# Designing a minibinder against Holliday junction resolvase

## The target and its site

Holliday junction resolvase is an enzyme that cuts four-way DNA junctions. The site considered here includes a helix carrying E80, R83, V84 and F85, strands carrying H31, C44, V49 and F52, and loops carrying H37, Y38 and D86.

Target sequence: MARQTYESASDRAVEEAVRSELEGRWKCSLHKLPRAHYMDWAACRNGKVVSFVELKARNNEMQKYPDFFVSQMKWLHGIEMQRVFDIPAFLVVKWTDYTGYVKMTANGVNYMSMGGRIDRGDWQDQEVMVHIPLKDFTRL

The binder has 69 residues and meets the site with two helices.

Starting binder sequence: DDDDEEIRKLFRIIMKEYKAVVRVRRRARRDPTKRQRRELERLRRRARKALDRLIRAIAERRRREEEEQ

Predicted structure:
């Protein structure tokens, strides 16, 4: 199994590989947003922002689990960004065998659950998770 | 440096525009009036222009940093 140090170096490499692939496939430049924004990148073409991107990576094959889940807060922030700026926002997921994306929409959620970490014996890490059908992803 | 200050200033402008859009949307709730729809569209155009300016500034900083390496 991967360990913290190995995964940290791998995480930077994964991020850069996805950035490079997205730039090539979408014919755009990706720019890291200030951390207060809630989204990882803005995709730009001809001096204009054309989309927002949230990146997630997983250390498993896509089909290992029946769906993908992500924080409800992340999902709702993506929806709000789209509504404020009138620019689409995508969740991009890199699994070990598949990289794909899905537009972040209110009706794109299959169901919700409680998730997060409770390993400290309190509810600080407890949060609502939204579940996204795997069939909704478009392969990059 | 001057690039970082420019980016921080532009970010503050965007957050102001973002909050203005959110405020109008919340006042309108489900059924905005024609006046509210026009105000919302105007504010969204402003927010989008501010976003484009920020991204151009970030792209310019990235380009300069790449040239220095």
């Amino acid at each position: 199994m991967a360990r913290q140090t190995y995964e940290s170096a791998s995480d930077r490499a994964v991020e850069e590989a996805v950035r490079s692939e997205l730039e090539g496939r979408w014919k755009c430049s990706l720019h890291k947003l200030p951390r207060a924004h809630y989204m990882d990148w803005a995709a730009c073409r001809n001096g204009k922002v054309v989309s927002f991107v949230e990146l997630k990576a997983r250390n498993n094959e896509m089909q290992k689990y029946p769906d993908f889940f992500v924080s409800q807060m992340k999902w709702l922030h993506g929806i709000e960004m789209q509504r404020v700026f009138d620019i689409p926002a995508f969740l991009v997921v890199k699994w070990t065998d598949y990289t794909g994306y899905v537009k972040m929409t209110a009706n794109g959620v299959n169901y919700m659950s409680m998730g997060g970490r409770i390993d400290r014996g309190d509810w600080q890490d407890q949060e609502v998770m939204v579940h996204i059908p795997l069939k909704d992803f478009t392969r990059l | 440096d001057d690039d970082d200050e420019e980016i921080r200033k532009l970010f503050r402008i965007i957050m102001k525009e973002y909050k203005a859009v959110v405020r109008v949307r919340r006042r309108a709730r489900r059924d905005p009036t024609k006046r509210q729809r026009r105000e919302l569209e105007r504010l969204r155009r402003r927010a989008r222009k501010a976003l484009d300016r920020l991204i151009r500034a970030i792209a310019e900083r990235r380009r300069r940093e790449e040239e220095e390496q």

Every structure and binding effect described here is predicted by computation, not measured. Each step edits the binder and is compared with the baseline, the best design so far.

## The target's helix and neighbouring strands

Problem: Step 1 makes the edit R25K in binder helix 1. What follows?

Solution: The variant is predicted to bind far more weakly. R25 rests against target R83 despite their like charges. Lysine keeps that charge but lacks arginine's flat, stackable end, which may matter. No reliable pose emerges to check this.

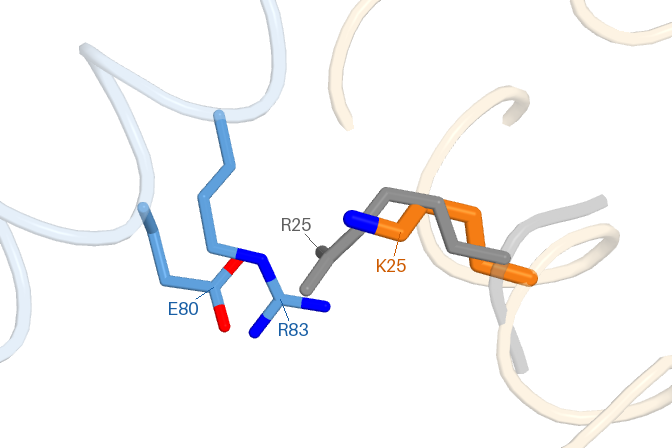
R25K near target E80 and R83, with the old side chain gray, the new one orange and target residues blue. Only one of the repeated predictions is pictured each time, with dashes for its possible hydrogen bonds; only those that persist from model to model count as bonds in the text.

Problem: Step 2 combines R44F, D52S and I55Y in helix 2. How does it fare?

Solution: Predicted binding is much weaker. In the baseline, R44 and D52 hydrogen-bond to the backbone of target R83 and V49 respectively, while I55 sits against target H31, A42, C44 and V49. The variant has no dependable placement, and no single edit can be blamed.

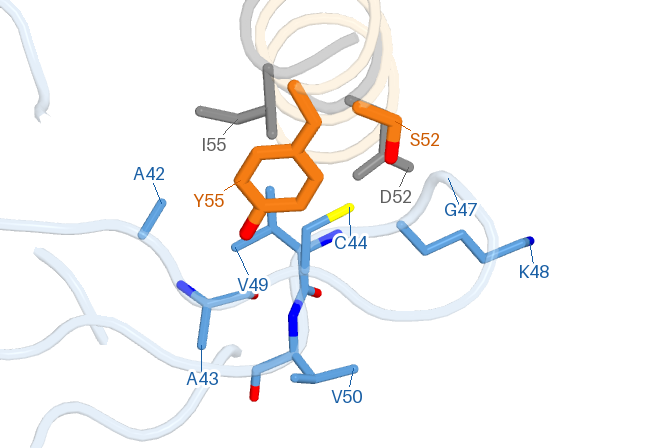
I55Y and D52S near target A42, C44, K48 and V49.

Problem: What does A59Q, also in helix 2, do in step 3?

Solution: It is predicted to bind much more weakly. A59 only grazes target H31, so the contacts explain little. Glutamine may need more room than there is, but its pose is too uncertain to tell.

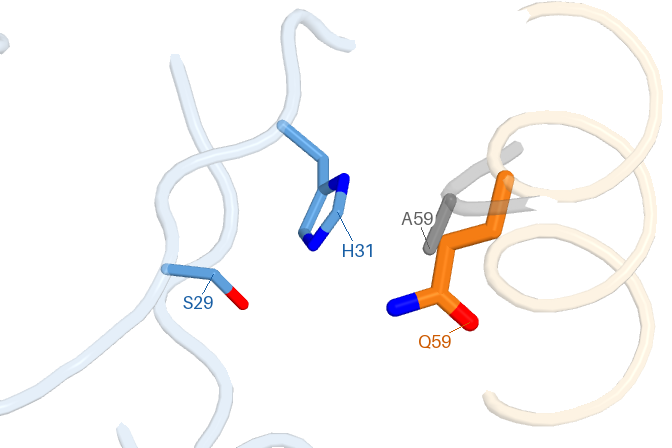
A59Q beside target S29 and H31.

Problem: Step 4 swaps isomers in helix 2 with L51I. What happens?

Solution: Modelled binding becomes far weaker, with no trustworthy pose. L51 nestles against target V49, F52 and F85. Isoleucine is just as hydrophobic but branches nearer the backbone, which suggests that shape matters here.

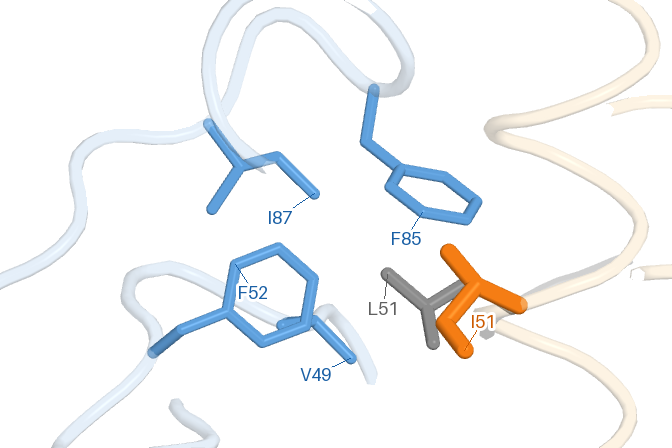
L51I among target V49, F52, F85 and I87.

## The hydrophobic surface and its border

Problem: Step 5 tries A47L in helix 2. What is the effect?

Solution: The design is predicted to bind more tightly and becomes the baseline. Alanine touches target F85, whereas leucine reaches V84 too, plausibly burying more nonpolar surface. Binder R44 also gains a hydrogen bond to the V84 backbone, although binder I14 loses contact with F85.

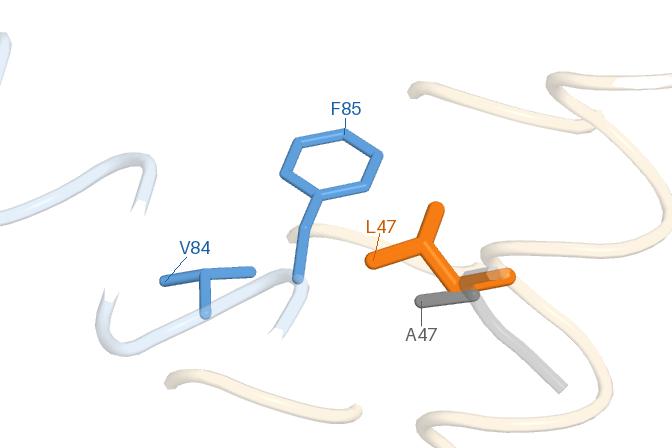
A47L beside target V84 and F85.

Problem: How does L51K fare in step 6?

Solution: The prediction is weaker binding. The binder adopts a different pose, in which lysine touches target F85 and hydrogen-bonds to the backbone of target V84, giving up leucine's contacts with V49 and F52. A charged tip probably suits that nonpolar patch poorly.

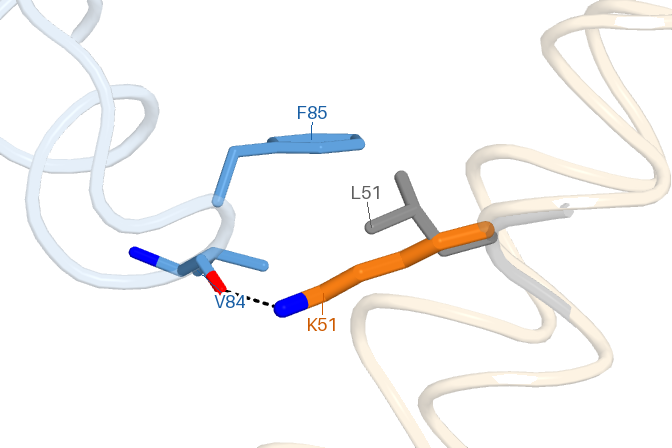
L51K near target V84 and F85.

Problem: Step 7 introduces I55F in helix 2. What results?

Solution: This variant is expected to bind far more weakly and cannot be placed with confidence. I55 fits against target H31, C44 and V49, where an aromatic ring may be too bulky.

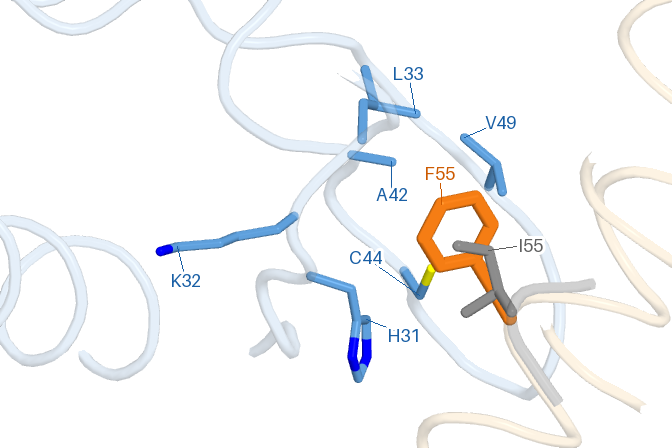
I55F near target H31, A42, C44 and V49.

Problem: Step 8 removes a side chain with R44G. What changes?

Solution: Predicted binding weakens sharply. Arginine hydrogen-bonds to the backbone of target R83 and V84, while glycine merely brushes V84, and binder L47 loses its V84 contact. New helix 1 contacts apparently do not compensate, and glycine may also loosen helix 2.

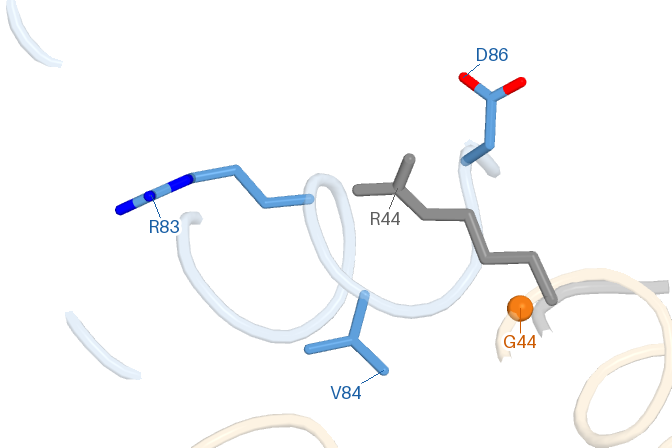
R44G near target R83, V84 and D86.

Problem: What comes of V21P, in helix 1, in step 9?

Solution: Much weaker binding is predicted, and the pose is unresolved. V21 lies against target V84. Proline lacks the backbone NH that a helix needs, so it may distort this stretch of the binder.

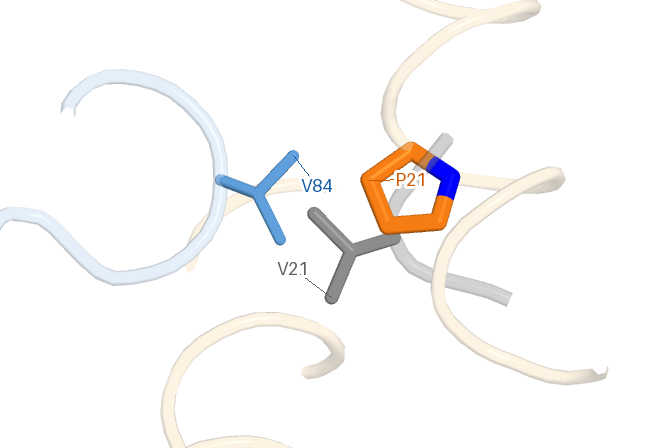
V21P beside target V84.

Problem: Step 10 makes the edit I55V. How does it compare?

Solution: It is predicted to bind more tightly, so it is carried forward. Valine keeps isoleucine's contacts with target H31, C44 and V49 with one carbon fewer. Elsewhere, binder R25 gains a salt bridge to target E80 and binder F11 leaves target Y38. Together with I55F, this suggests that a compact side chain lets the binder settle better.

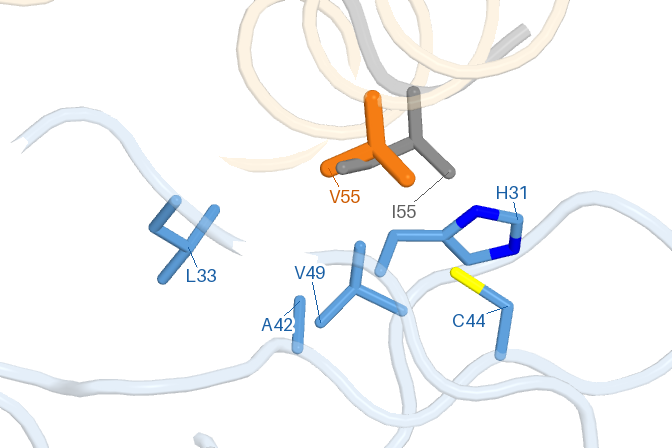
I55V near target H31, L33, C44 and V49.

Problem: Step 11 combines E41G, L51E and D52E in helix 2. What is the outcome?

Solution: The combination is predicted to bind far more weakly, with no credible pose. It removes the like-charge pairing of E41 with target D86, but puts a charge where L51 meets target V49, F52 and F85, and lengthens the residue bonded to the V49 backbone. Burying glutamate is a plausible cost, though the edits cannot be separated.

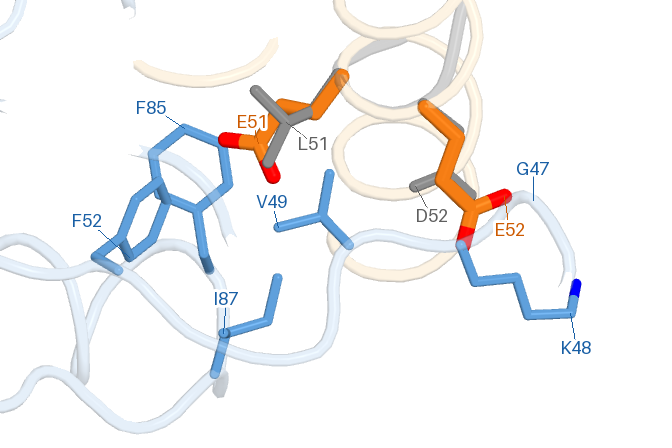
L51E and D52E near target K48, V49, F52 and F85.

## The polar rim and binder helix 1

Problem: Step 12 keeps the charge with R44K. What happens?

Solution: Binding is predicted to be weaker. Lysine retains the hydrogen bond to the backbone of target R83 and adds a salt bridge to target D86, but loses the bond to the V84 backbone. Binder R25 also loses its bridge to target E80. As with glycine, the inference is that arginine's ability to span both backbone groups matters.

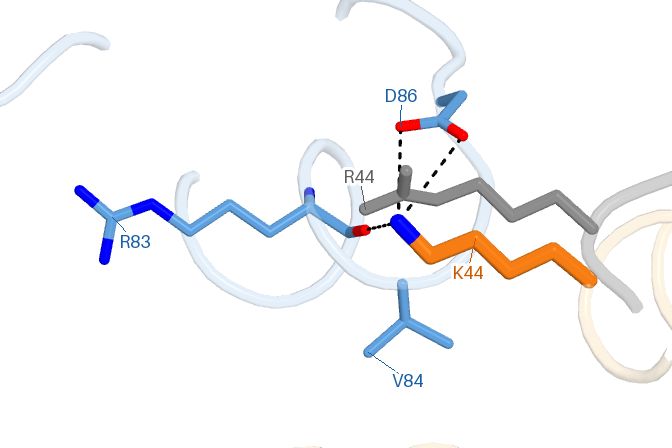
R44K near target R83, V84 and D86.

Problem: What does Y18L, in helix 1, do in step 13?

Solution: The model predicts far weaker binding. Tyrosine covers target V84 and F85, while leucine touches Y38 and V84 and misses F85. Binder L47 and D52 also lose contact with target V84 and K48 respectively. The ring's reach probably helps seat both helices.

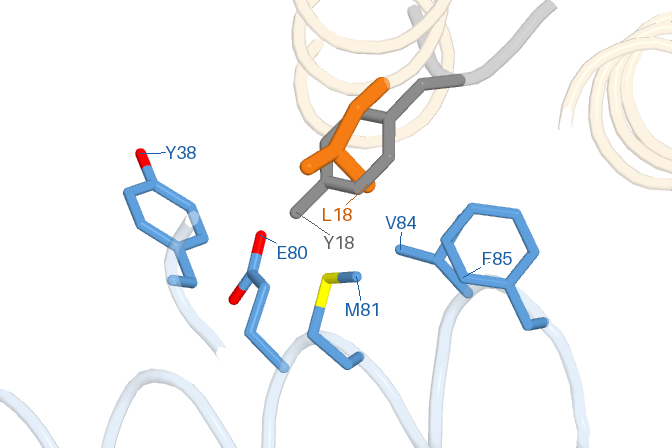
Y18L among target Y38, E80, V84 and F85.

Problem: Step 14 combines F11N, V22K and R25Q in helix 1. How does it fare?

Solution: Tighter binding is predicted, and all these edits enter the baseline. N11 hydrogen-bonds to target Y38, replacing phenylalanine's contacts with A36 and H37. V22 scarcely reaches the target, but K22 lies against V84 and takes over the E80 salt bridge from R25. Q25 hydrogen-bonds to the backbone of target R83 without arginine's charge repulsion. Binder I14 and L54 also gain contact with Y38. The credit belongs to the group.

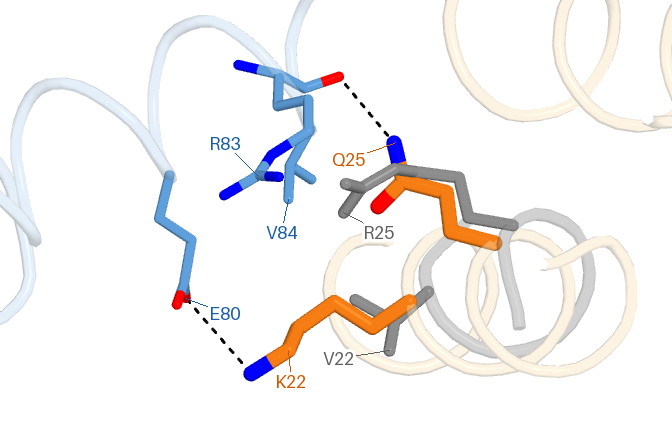
R25Q and V22K near target E80, R83 and V84.

Problem: Step 15 reverses a charge in helix 2 with R62E. What follows?

Solution: Predicted binding is about the same, so the baseline keeps R62. Glutamate replaces the like-charge approach to target R19 with a hydrogen bond to target H31, while binder I58 loses contact with target P34. These changes may offset each other.

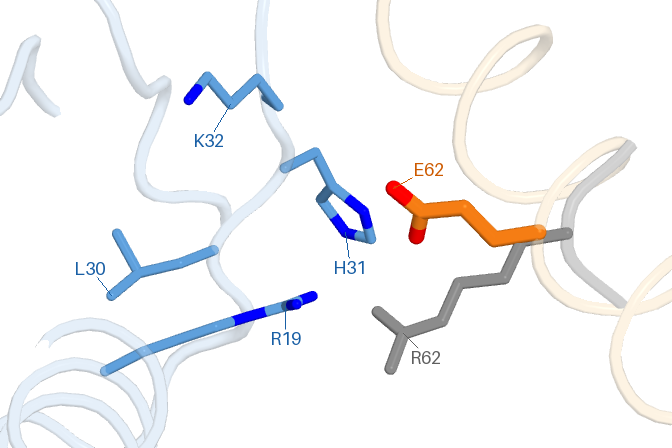
R62E near target R19, L30, H31 and K32.

Problem: What is the effect of K22P in step 16?

Solution: The variant is predicted to bind more weakly. Lysine's salt bridge to target E80 and its contact with V84 vanish, and proline makes no lasting contact. Binder Q25, R44 and L47 also lose interactions with target R83 or V84, so helix distortion may add to the cost.

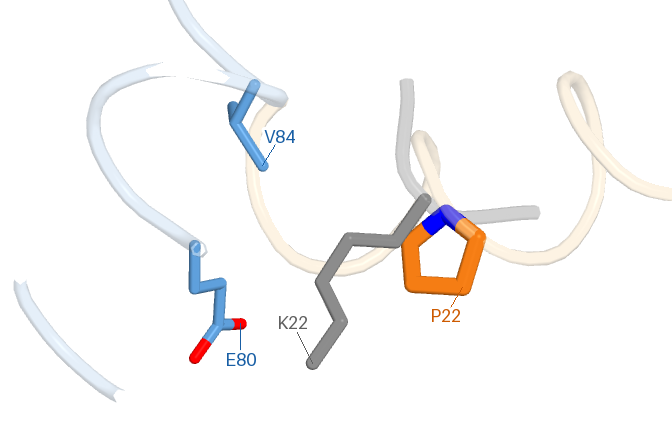
K22P near target E80 and V84.

## The whole interface

The best design is that of step 14, carrying F11N, V22K, R25Q, A47L and I55V. It is predicted to bind far more tightly than the starting design, with a confidently modelled interface.

Final binder sequence: DDDDEEIRKLNRIIMKEYKAVKRVQRRARRDPTKRQRRELERLRRRLRKALDRLVRAIAERRRREEEEQ

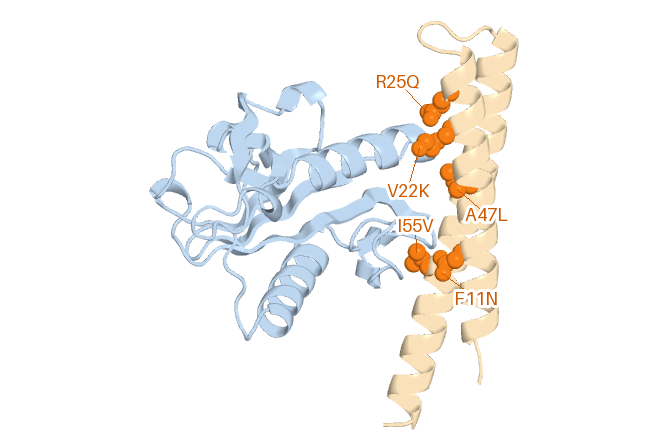
The final complex, with the target pale blue, the binder pale orange and side chains that differ from the start as orange spheres.

## What this target wants from a binder

The predictions favor a closely fitted nonpolar core. Binder Y18, V21 and L47 cover target V84, with Y18 and L47 also reaching F85. Position 51 suits leucine against target V49, F52 and F85, and position 55 suits a compact valine against target H31, C44 and V49.

Around that core, they favor polar side chains that grip the target's backbone, especially arginine at 44, with R48, D52 and R56 making similar bonds. Binder N11, K22 and Q25 are favored as a set, engaging target Y38, E80 and R83 respectively. Position 62 accepts either arginine or glutamate.

The predictions argue against proline at 21 or 22, an aromatic ring at 55, glutamine at 59, a charge at 51 and trading the ring at 18 for leucine. Even the conservative edits R25K, R44K and L51I weaken predicted binding, so shape and hydrogen-bond geometry appear to count alongside charge and hydrophobicity.